# Side-chain swaps in a minibinder against a CHAD domain

The target is a CHAD domain-containing protein from Poribacteria bacterium.

Target sequence: METIELKIKGISPDETLESCARQIIVRYFQQMISYKEGAKDGTDIEFVHDMRVASRRLRAAMDNFADCFRERPFKKYYKKIKAITRTMGAVRDLDVLIARFQREEDTLSAVEQTDIHRLIERLQHEREVARKPMLTLFAELEESDFEKEFMEFFSEREFDV

Starting binder: SDEEEEKELKEVIKLLEKKAKKLKKKLKKIKNERQLREALDLFLEIDADSNKMIQDEEVNRILNQAEKEFAEAAKEYERRERRRRRR

Here is the predicted structure of the unmutated complex.
């Protein structure tokens, strides 16, 4: 089975902290990415919610271990993860609001149900608009091979001896 | 159902708290690379157990705290190893 990996053999004994950092960061990145296709599809709102949460956890881990990595490339990747978190915020907010109105409409009068249906339709249109920046960012990341580059930078390296 | 989901959440939180307590004990005893890697494995196990409930605030609080404690212990281990190698 194909895996993303760097052809590096062995881990230097002096890099134990960096090894821990790499394993945690890679795991969190893979978890975040596992939600991306569901977020792109958009029919199950849980994927955007989960991906956003995973992206924040990834950033926290990156903050904890920043000193293990060269600052400039690390900062570039960190900014990309931050951008991913931000693009999903508006979508998440609308998903929550729409779901709340959908859940509450059964408790309303027929006249009020007509009004809330119109509101939900307007919010669903706004959701489609808000998804455009998110989908554009995902497409940019895919075109640039961001996932491959992130994994190459953060995956553990093996040393030939 | 809401009741089934709440029961599952409570079980996950109980499991995470138990493993986080175990992790904290292991972190205090780290003397070598093997023990550090065993602690990392336990932390990653905690993370895996939380995946289905990743949105929950208490689950995230437990994970964030465990991660901070692991990171600090790993940094302290590395500082001690640097001092040992310089002697």
């Amino acid at each position: 089975m194909e895996t993303i990996e760097l052809k590096i053999k062995g881990i230097s004994p002096d890099e134990t902290l960096e090894s821990c950092a790499r394993q945690i960061i890679v795991r969190y990145f893979q978890q975040m990415i596992s939600y991306k296709e569901g977020a792109k599809d958009g029919t199950d709102i849980e994927f955007v919610h989960d991906m956003r949460v995973a992206s924040r956890r990834l950033r926290a881990a990156m903050d904890n271990f920043a000193d293990c990595f060269r600052e400039r490339p690390f900062k570039k990747y960190y900014k990309k993860i931050k951008a991913i978190t931000r693009t999903m915020g508006a979508v998440r907010d609308l998903d929550v609001l729409i779901a709340r109105f959908q859940r509450e409409e059964d408790t309303l009068s027929a006249v009020e149900q007509t009004d809330i249906h119109r509101l939900i339709e307007r919010l669903q249109h706004e959701r489609e608009v808000a998804r455009k920046p998110m989908l554009t960012l995902f497409a940019e990341l895919e075109e640039s091979d961001f996932e491959k580059e992130f994994m190459e930078f953060f995956s553990e390296r093996e040393f030939d001896v | 159902s809401d009741e089934e989901e709440e029961k599952e959440l409570k079980e996950v939180i109980k499991l995470l708290e138990k493993k986080a307590k175990k992790l904290k004990k292991k972190l205090k005893k780290i003397k070598n690379e093997r023990q550090l890697r065993e602690a990392l494995d336990l932390f990653l196990e905690i993370d895996a157990d939380s995946n289905k409930m990743i949105q929950d605030e208490e689950v995230n609080r437990i994970l964030n705290q465990a991660e901070k404690e692991f990171a600090e212990a790993a940094k302290e281990y590395e500082r001690r190893e640097r001092r040992r190698r310089r002697r």

All structures and outcomes here are computed predictions about the interface, not measurements.

## Round 1: L40H/E78Y

L40H/E78Y ranks far worse than its parent, the best design so far, which here is the starting binder. In the parent, L40 on helix 2 rests against target C20, Q23 and I24, while E78 on helix 3 meets target L17. The variant cannot be placed reliably on the target. Polar histidine may suit the largely nonpolar C20/I24 patch poorly, but either swap could be responsible.

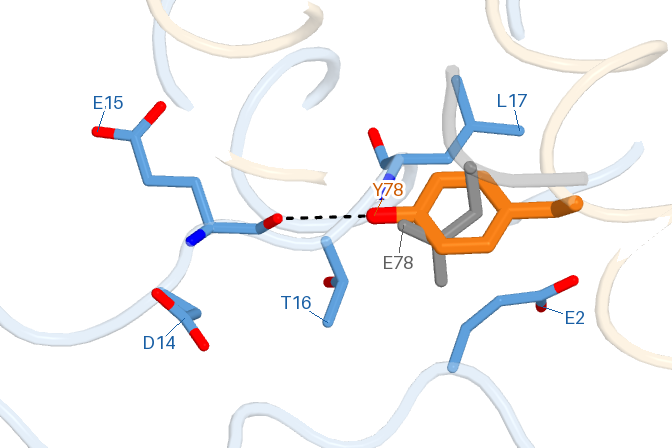
E78Y near target D14, T16 and L17, with the old side chain gray, the new one orange and target residues blue. In every panel, a dashed line is a polar contact in that particular model; the text counts only contacts that most of the models share.

## Round 2: I54L

With I54L, the design is expected to be a much weaker binder. I54 lies in the loop between helices 2 and 3, against target D50, V53 and R57. Leucine keeps the size and hydrophobicity and only moves the branch point, yet the predicted binding mode becomes uncertain. The contacts do not explain so large an effect.

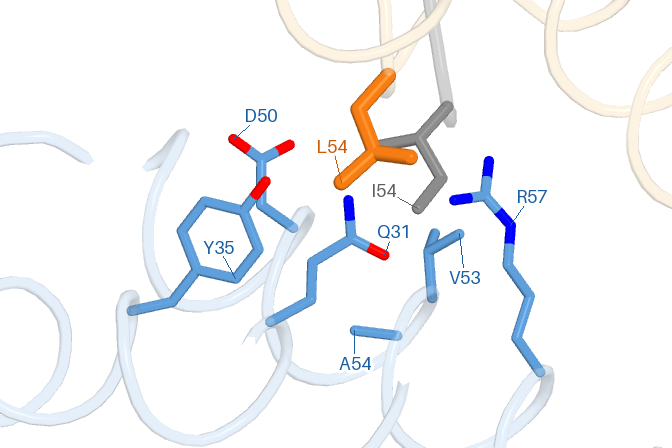
I54L beside target D50, V53 and R57.

## Round 3: L44E

L44E ranks far below the parent. L44, on helix 2, lies against target R27. Glutamate might seem a natural partner for arginine, but no dependable complex emerges. This position probably needs nonpolar surface to cover the arginine's carbon chain.

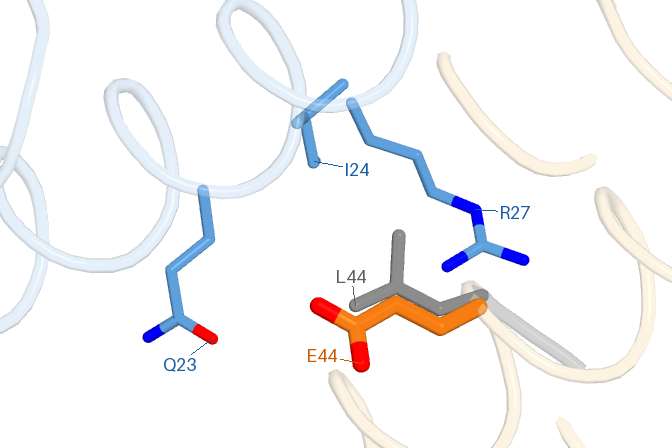
L44E laid onto the parent's pose, near target Q23, I24 and R27.

## Round 4: L36H/L40M/E67A

The ranking falls sharply with L36H/L40M/E67A. In the parent, L36 covers target T16 and C20, L40 adjoins it, and E67 on helix 3 hydrogen-bonds to the backbone of target A61. The swaps alter both leucines and remove that bonding group. With the variant's placement unresolved, none can be singled out.

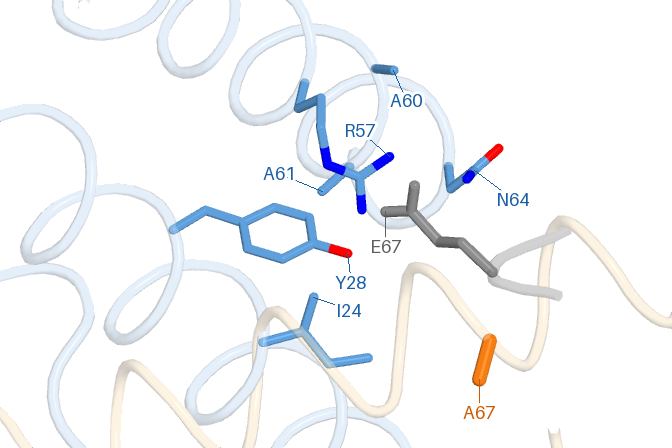
E67A laid onto the parent's pose, near target Y28, A61 and N64.

## Round 5: N60Q

N60Q is expected to be a stronger binder and becomes the parent. N60, on helix 3, only grazes target V53 and R57. Glutamine, one methylene longer, settles against V53. That extra reach plausibly accounts for the gain, even though binder I54 loses contact with target D50.

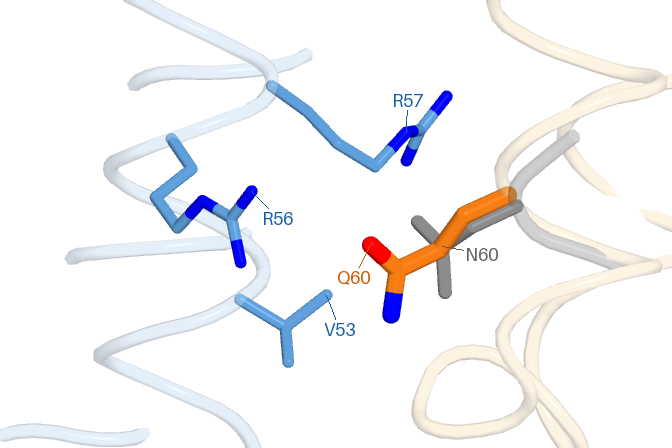
N60Q beside target V53, R56 and R57.

## Round 6: F43Y/L63I/A74L

F43Y/L63I/A74L ranks much worse. On helix 2, Y43 keeps phenylalanine's contact with target I24 but hydrogen-bonds to target Y28 instead of packing against it. On helix 3, I63 closes on target R57, and L74 reaches target L17, C20 and F65, where alanine only brushed L17.

Binder S50 and N51 gain hydrogen bonds to R57, but binder E67 loses its bond to Y28 and binder F70 leaves C20. The new contacts may come at the expense of the existing fit.

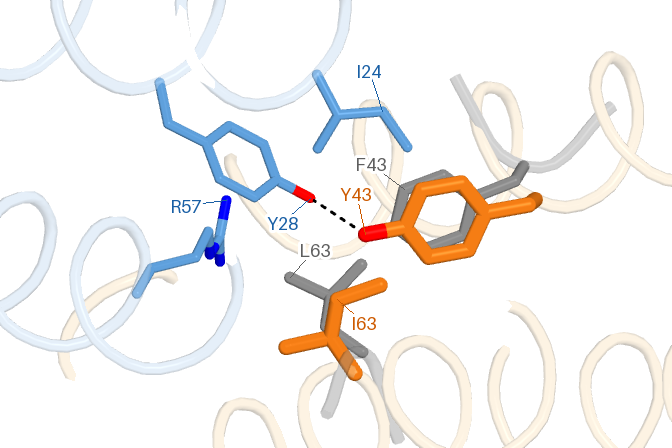
F43Y and L63I among target I24, Y28 and R57.

## Round 7: E78D

E78D ranks better and is carried forward. E78 presses against target L17 and the like-charged D14. Aspartate retains the L17 contact and, though still close to D14, no longer packs against it. The shorter side chain may ease an unfavorable encounter between two acids.

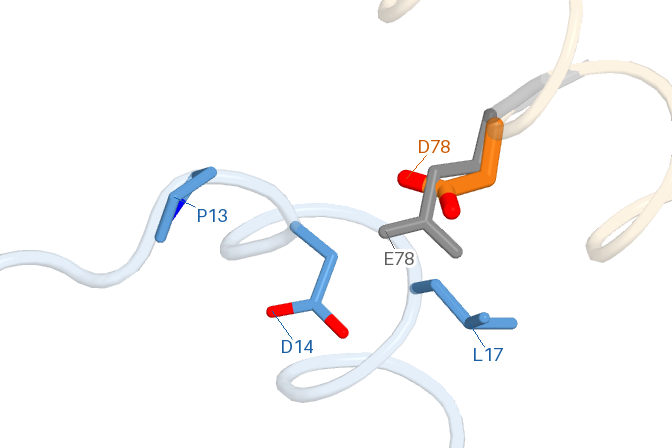
E78D near target P13, D14 and L17.

## Round 8: N51A/L63Q/E67Y

A far weaker binder is predicted for N51A/L63Q/E67Y. A51, on helix 2, gives up a marginal contact with target Q31. Q63 trades leucine's packing on target R57 for a hydrogen bond to target Y28. Y67 touches target I24 and A61 and still bonds to target N64, but lacks glutamate's bonds to Y28 and the A61 backbone.

Binder F70 also loses target F65, and binder R82 loses its salt bridge with target D14. The bulky tyrosine may displace helix 3, though its effect is not isolated.

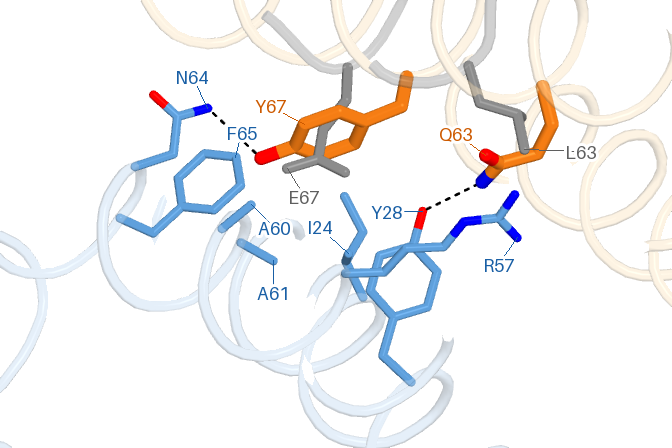
E67Y and L63Q near target I24, Y28, R57, A61 and N64.

## Round 9: A71L/A74F/K75L

A71L/A74F/K75L drops far down the ranking. All three sit on helix 3. In the parent, A71 nestles against target N64 and F65, A74 skims target L17, and K75 lies along L17 while bonding to the N64 backbone. The variant finds no convincing placement, perhaps because the larger groups crowd this face and leucine cannot replace lysine's hydrogen bond.

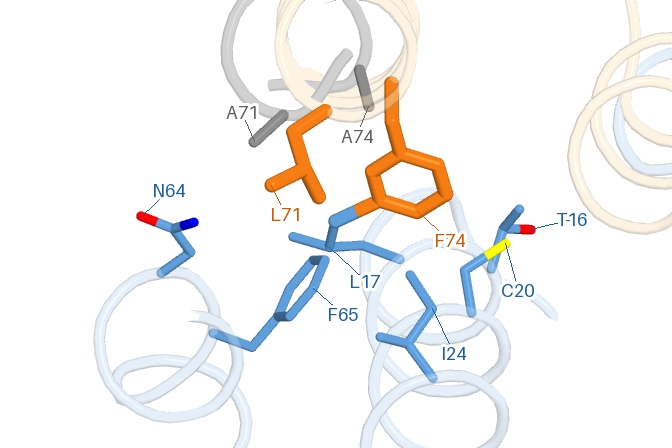
A74F and A71L near target L17, C20, N64 and F65.

## Round 10: L44F/E67M

L44F/E67M ranks better, giving a new parent. L44 only brushes target Q23 and R27, whereas phenylalanine covers both and I24. M67 replaces glutamate's hydrogen bonds with packing against target Y28, A60 and A61. Meanwhile, binder D47 gains a hydrogen bond to Y28, and binder S50 and N51 bond to target R57. Broader nonpolar contact, with polar partners supplied nearby, may explain the pair's advantage.

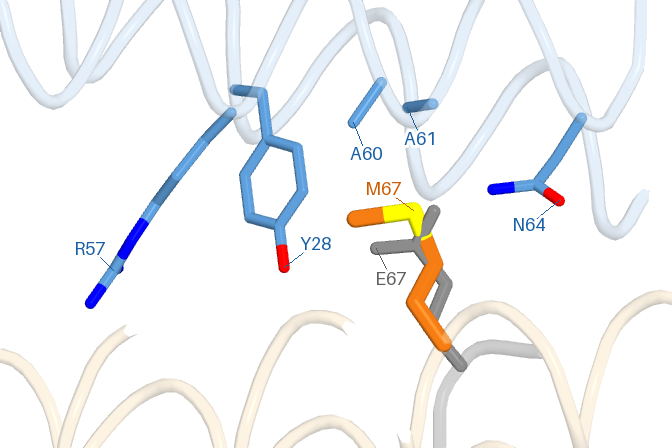
E67M beside target Y28, A60, A61 and N64.

## Round 11: F44L/A74I

F44L/A74I is expected to bind much more weakly. Returning to leucine at 44 keeps target R27 but surrenders Q23 and I24. I74 makes firmer contact with target L17 than alanine does. Lost coverage at 44, crowding at 74, or both could be the cause.

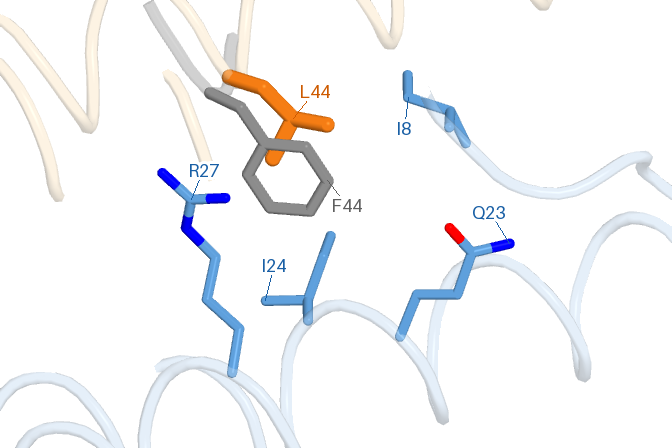
F44L beside target Q23, I24 and R27.

## Round 12: E33V/F70V

The parent outranks E33V/F70V. On helix 2, V33 retains little of glutamate's contact with target T16. On helix 3, F70 spans target C20, I24 and F65, while valine scarcely reaches C20. Binder M67 picks up F65 and binder A74 picks up T16 and L17, but binder A71, K75 and D78 each lose a contact. The missing ring plausibly leaves this hydrophobic patch underfilled.

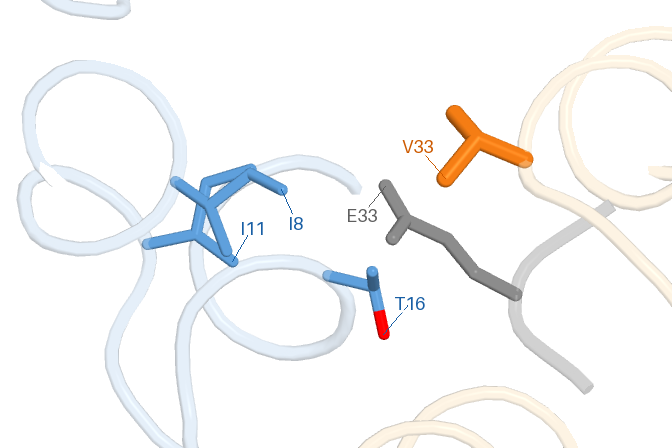
E33V near target I8, I11 and T16.

## Round 13: R87Q

R87Q leaves the ranking essentially unchanged, so the parent stays. Neither residue at the binder's C-terminus makes lasting contact with the target, which fits the lack of effect.

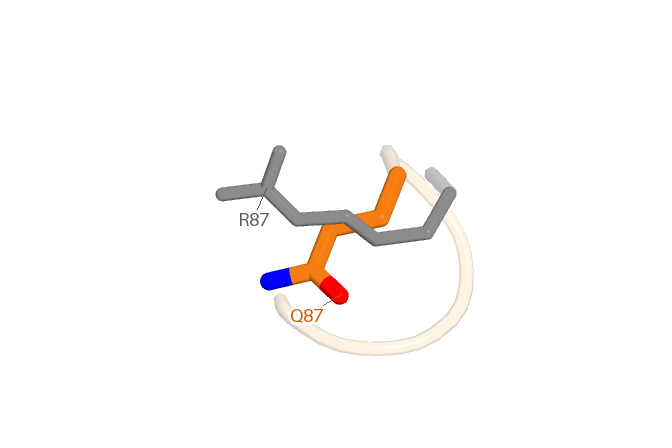
R87Q, with no target residue close enough to be drawn.

## Round 14: R37Y/S50R/E81M

R37Y/S50R/E81M is expected to be a weaker binder. On helix 2, R37 hardly contacts target I11, while tyrosine lies across target T16, S19 and C20 and bonds to S19. M81, on helix 3, adds contact with target P13. However, R50 replaces serine's hydrogen bond to target R57 with a nearby positive charge, and binder N51 loses its R57 bond too. Repulsion there may outweigh the added packing.

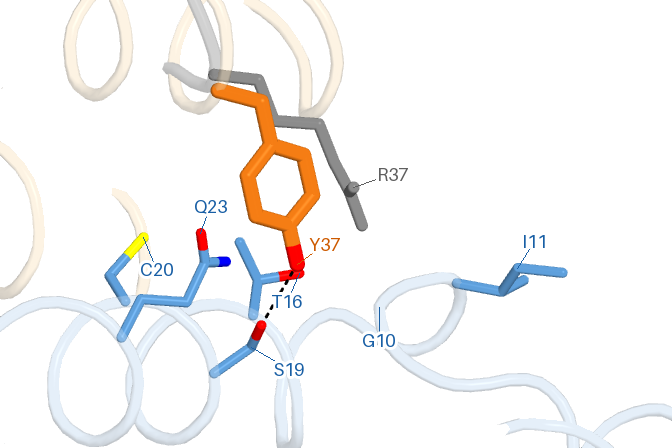
R37Y beside target T16, S19 and C20.

## Round 15: E33P/I54L/N64L

E33P/I54L/N64L ranks better and is kept. P33 contacts target D14 and E15 instead of T16, removing a negative charge beside two acids. L54 keeps target Y35 and V53 and exchanges R57 for D50. On helix 3, binder N64 only grazes target A60, whereas leucine lies against R57. Binder F43 loses contact with target Y28.

I54L alone ranked far worse in round 2, so its effect seems to depend on the surrounding sequence. Perhaps L64 takes over the packing on R57, but these swaps share the credit.

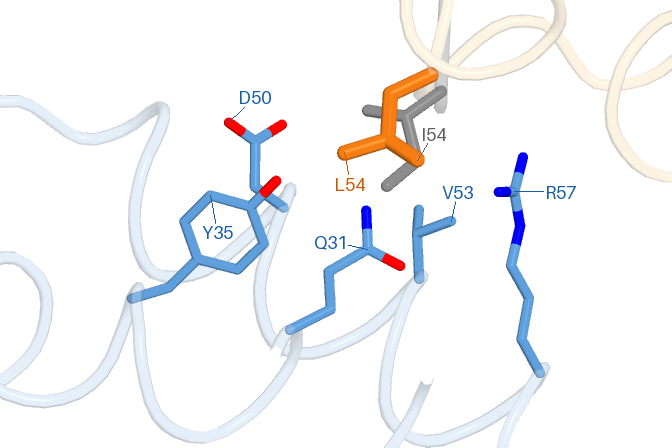
I54L beside target Y35, D50, V53 and R57.

## The best design

The round 15 design carries E33P/L44F/I54L/N60Q/N64L/E67M/E78D. It ranks far better than the start, and its interface is confidently predicted.

Final binder: SDEEEEKELKEVIKLLEKKAKKLKKKLKKIKNPRQLREALDLFFEIDADSNKMLQDEEVQRILLQAMKEFAEAAKEYDRRERRRRRR

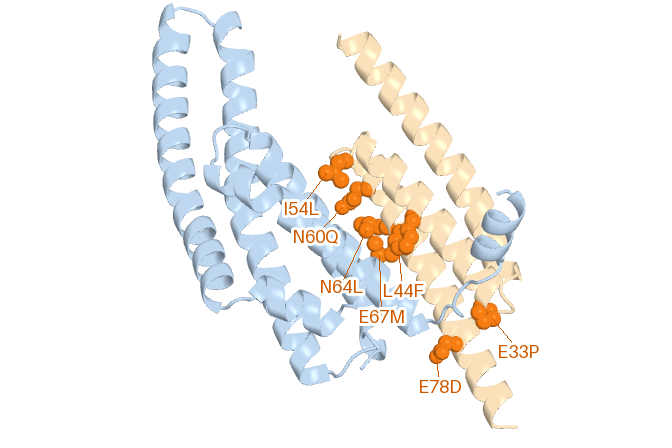
The whole final complex, with the target pale blue, the binder pale orange and side chains that differ from the start as orange spheres.

## What this target wants

The predictions favor hydrophobic coverage of target C20, I24 and F65, shared among binder L36, L40, F43 and F70. Beside these, they favor an aromatic ring at binder 44 over target Q23, I24 and R27, and methionine at 67 against target Y28, A60 and A61.

Target R57 is a second anchor. Binder D47 forms salt bridges with it and target R27, binder S50, N51 and Q60 supply hydrogen bonds, and binder L63 and L64 pack alongside. At the edges, the preferred design has an aliphatic residue at binder 54, K75 bonding to the target N64 backbone, and a short aspartate at 78.

The predictions argue against glutamate at binder 44. More tentatively, since these swaps came in groups, they disfavor histidine at binder 36 or 40, arginine at 50, a small residue at 70, and extra bulk at 71 or 74.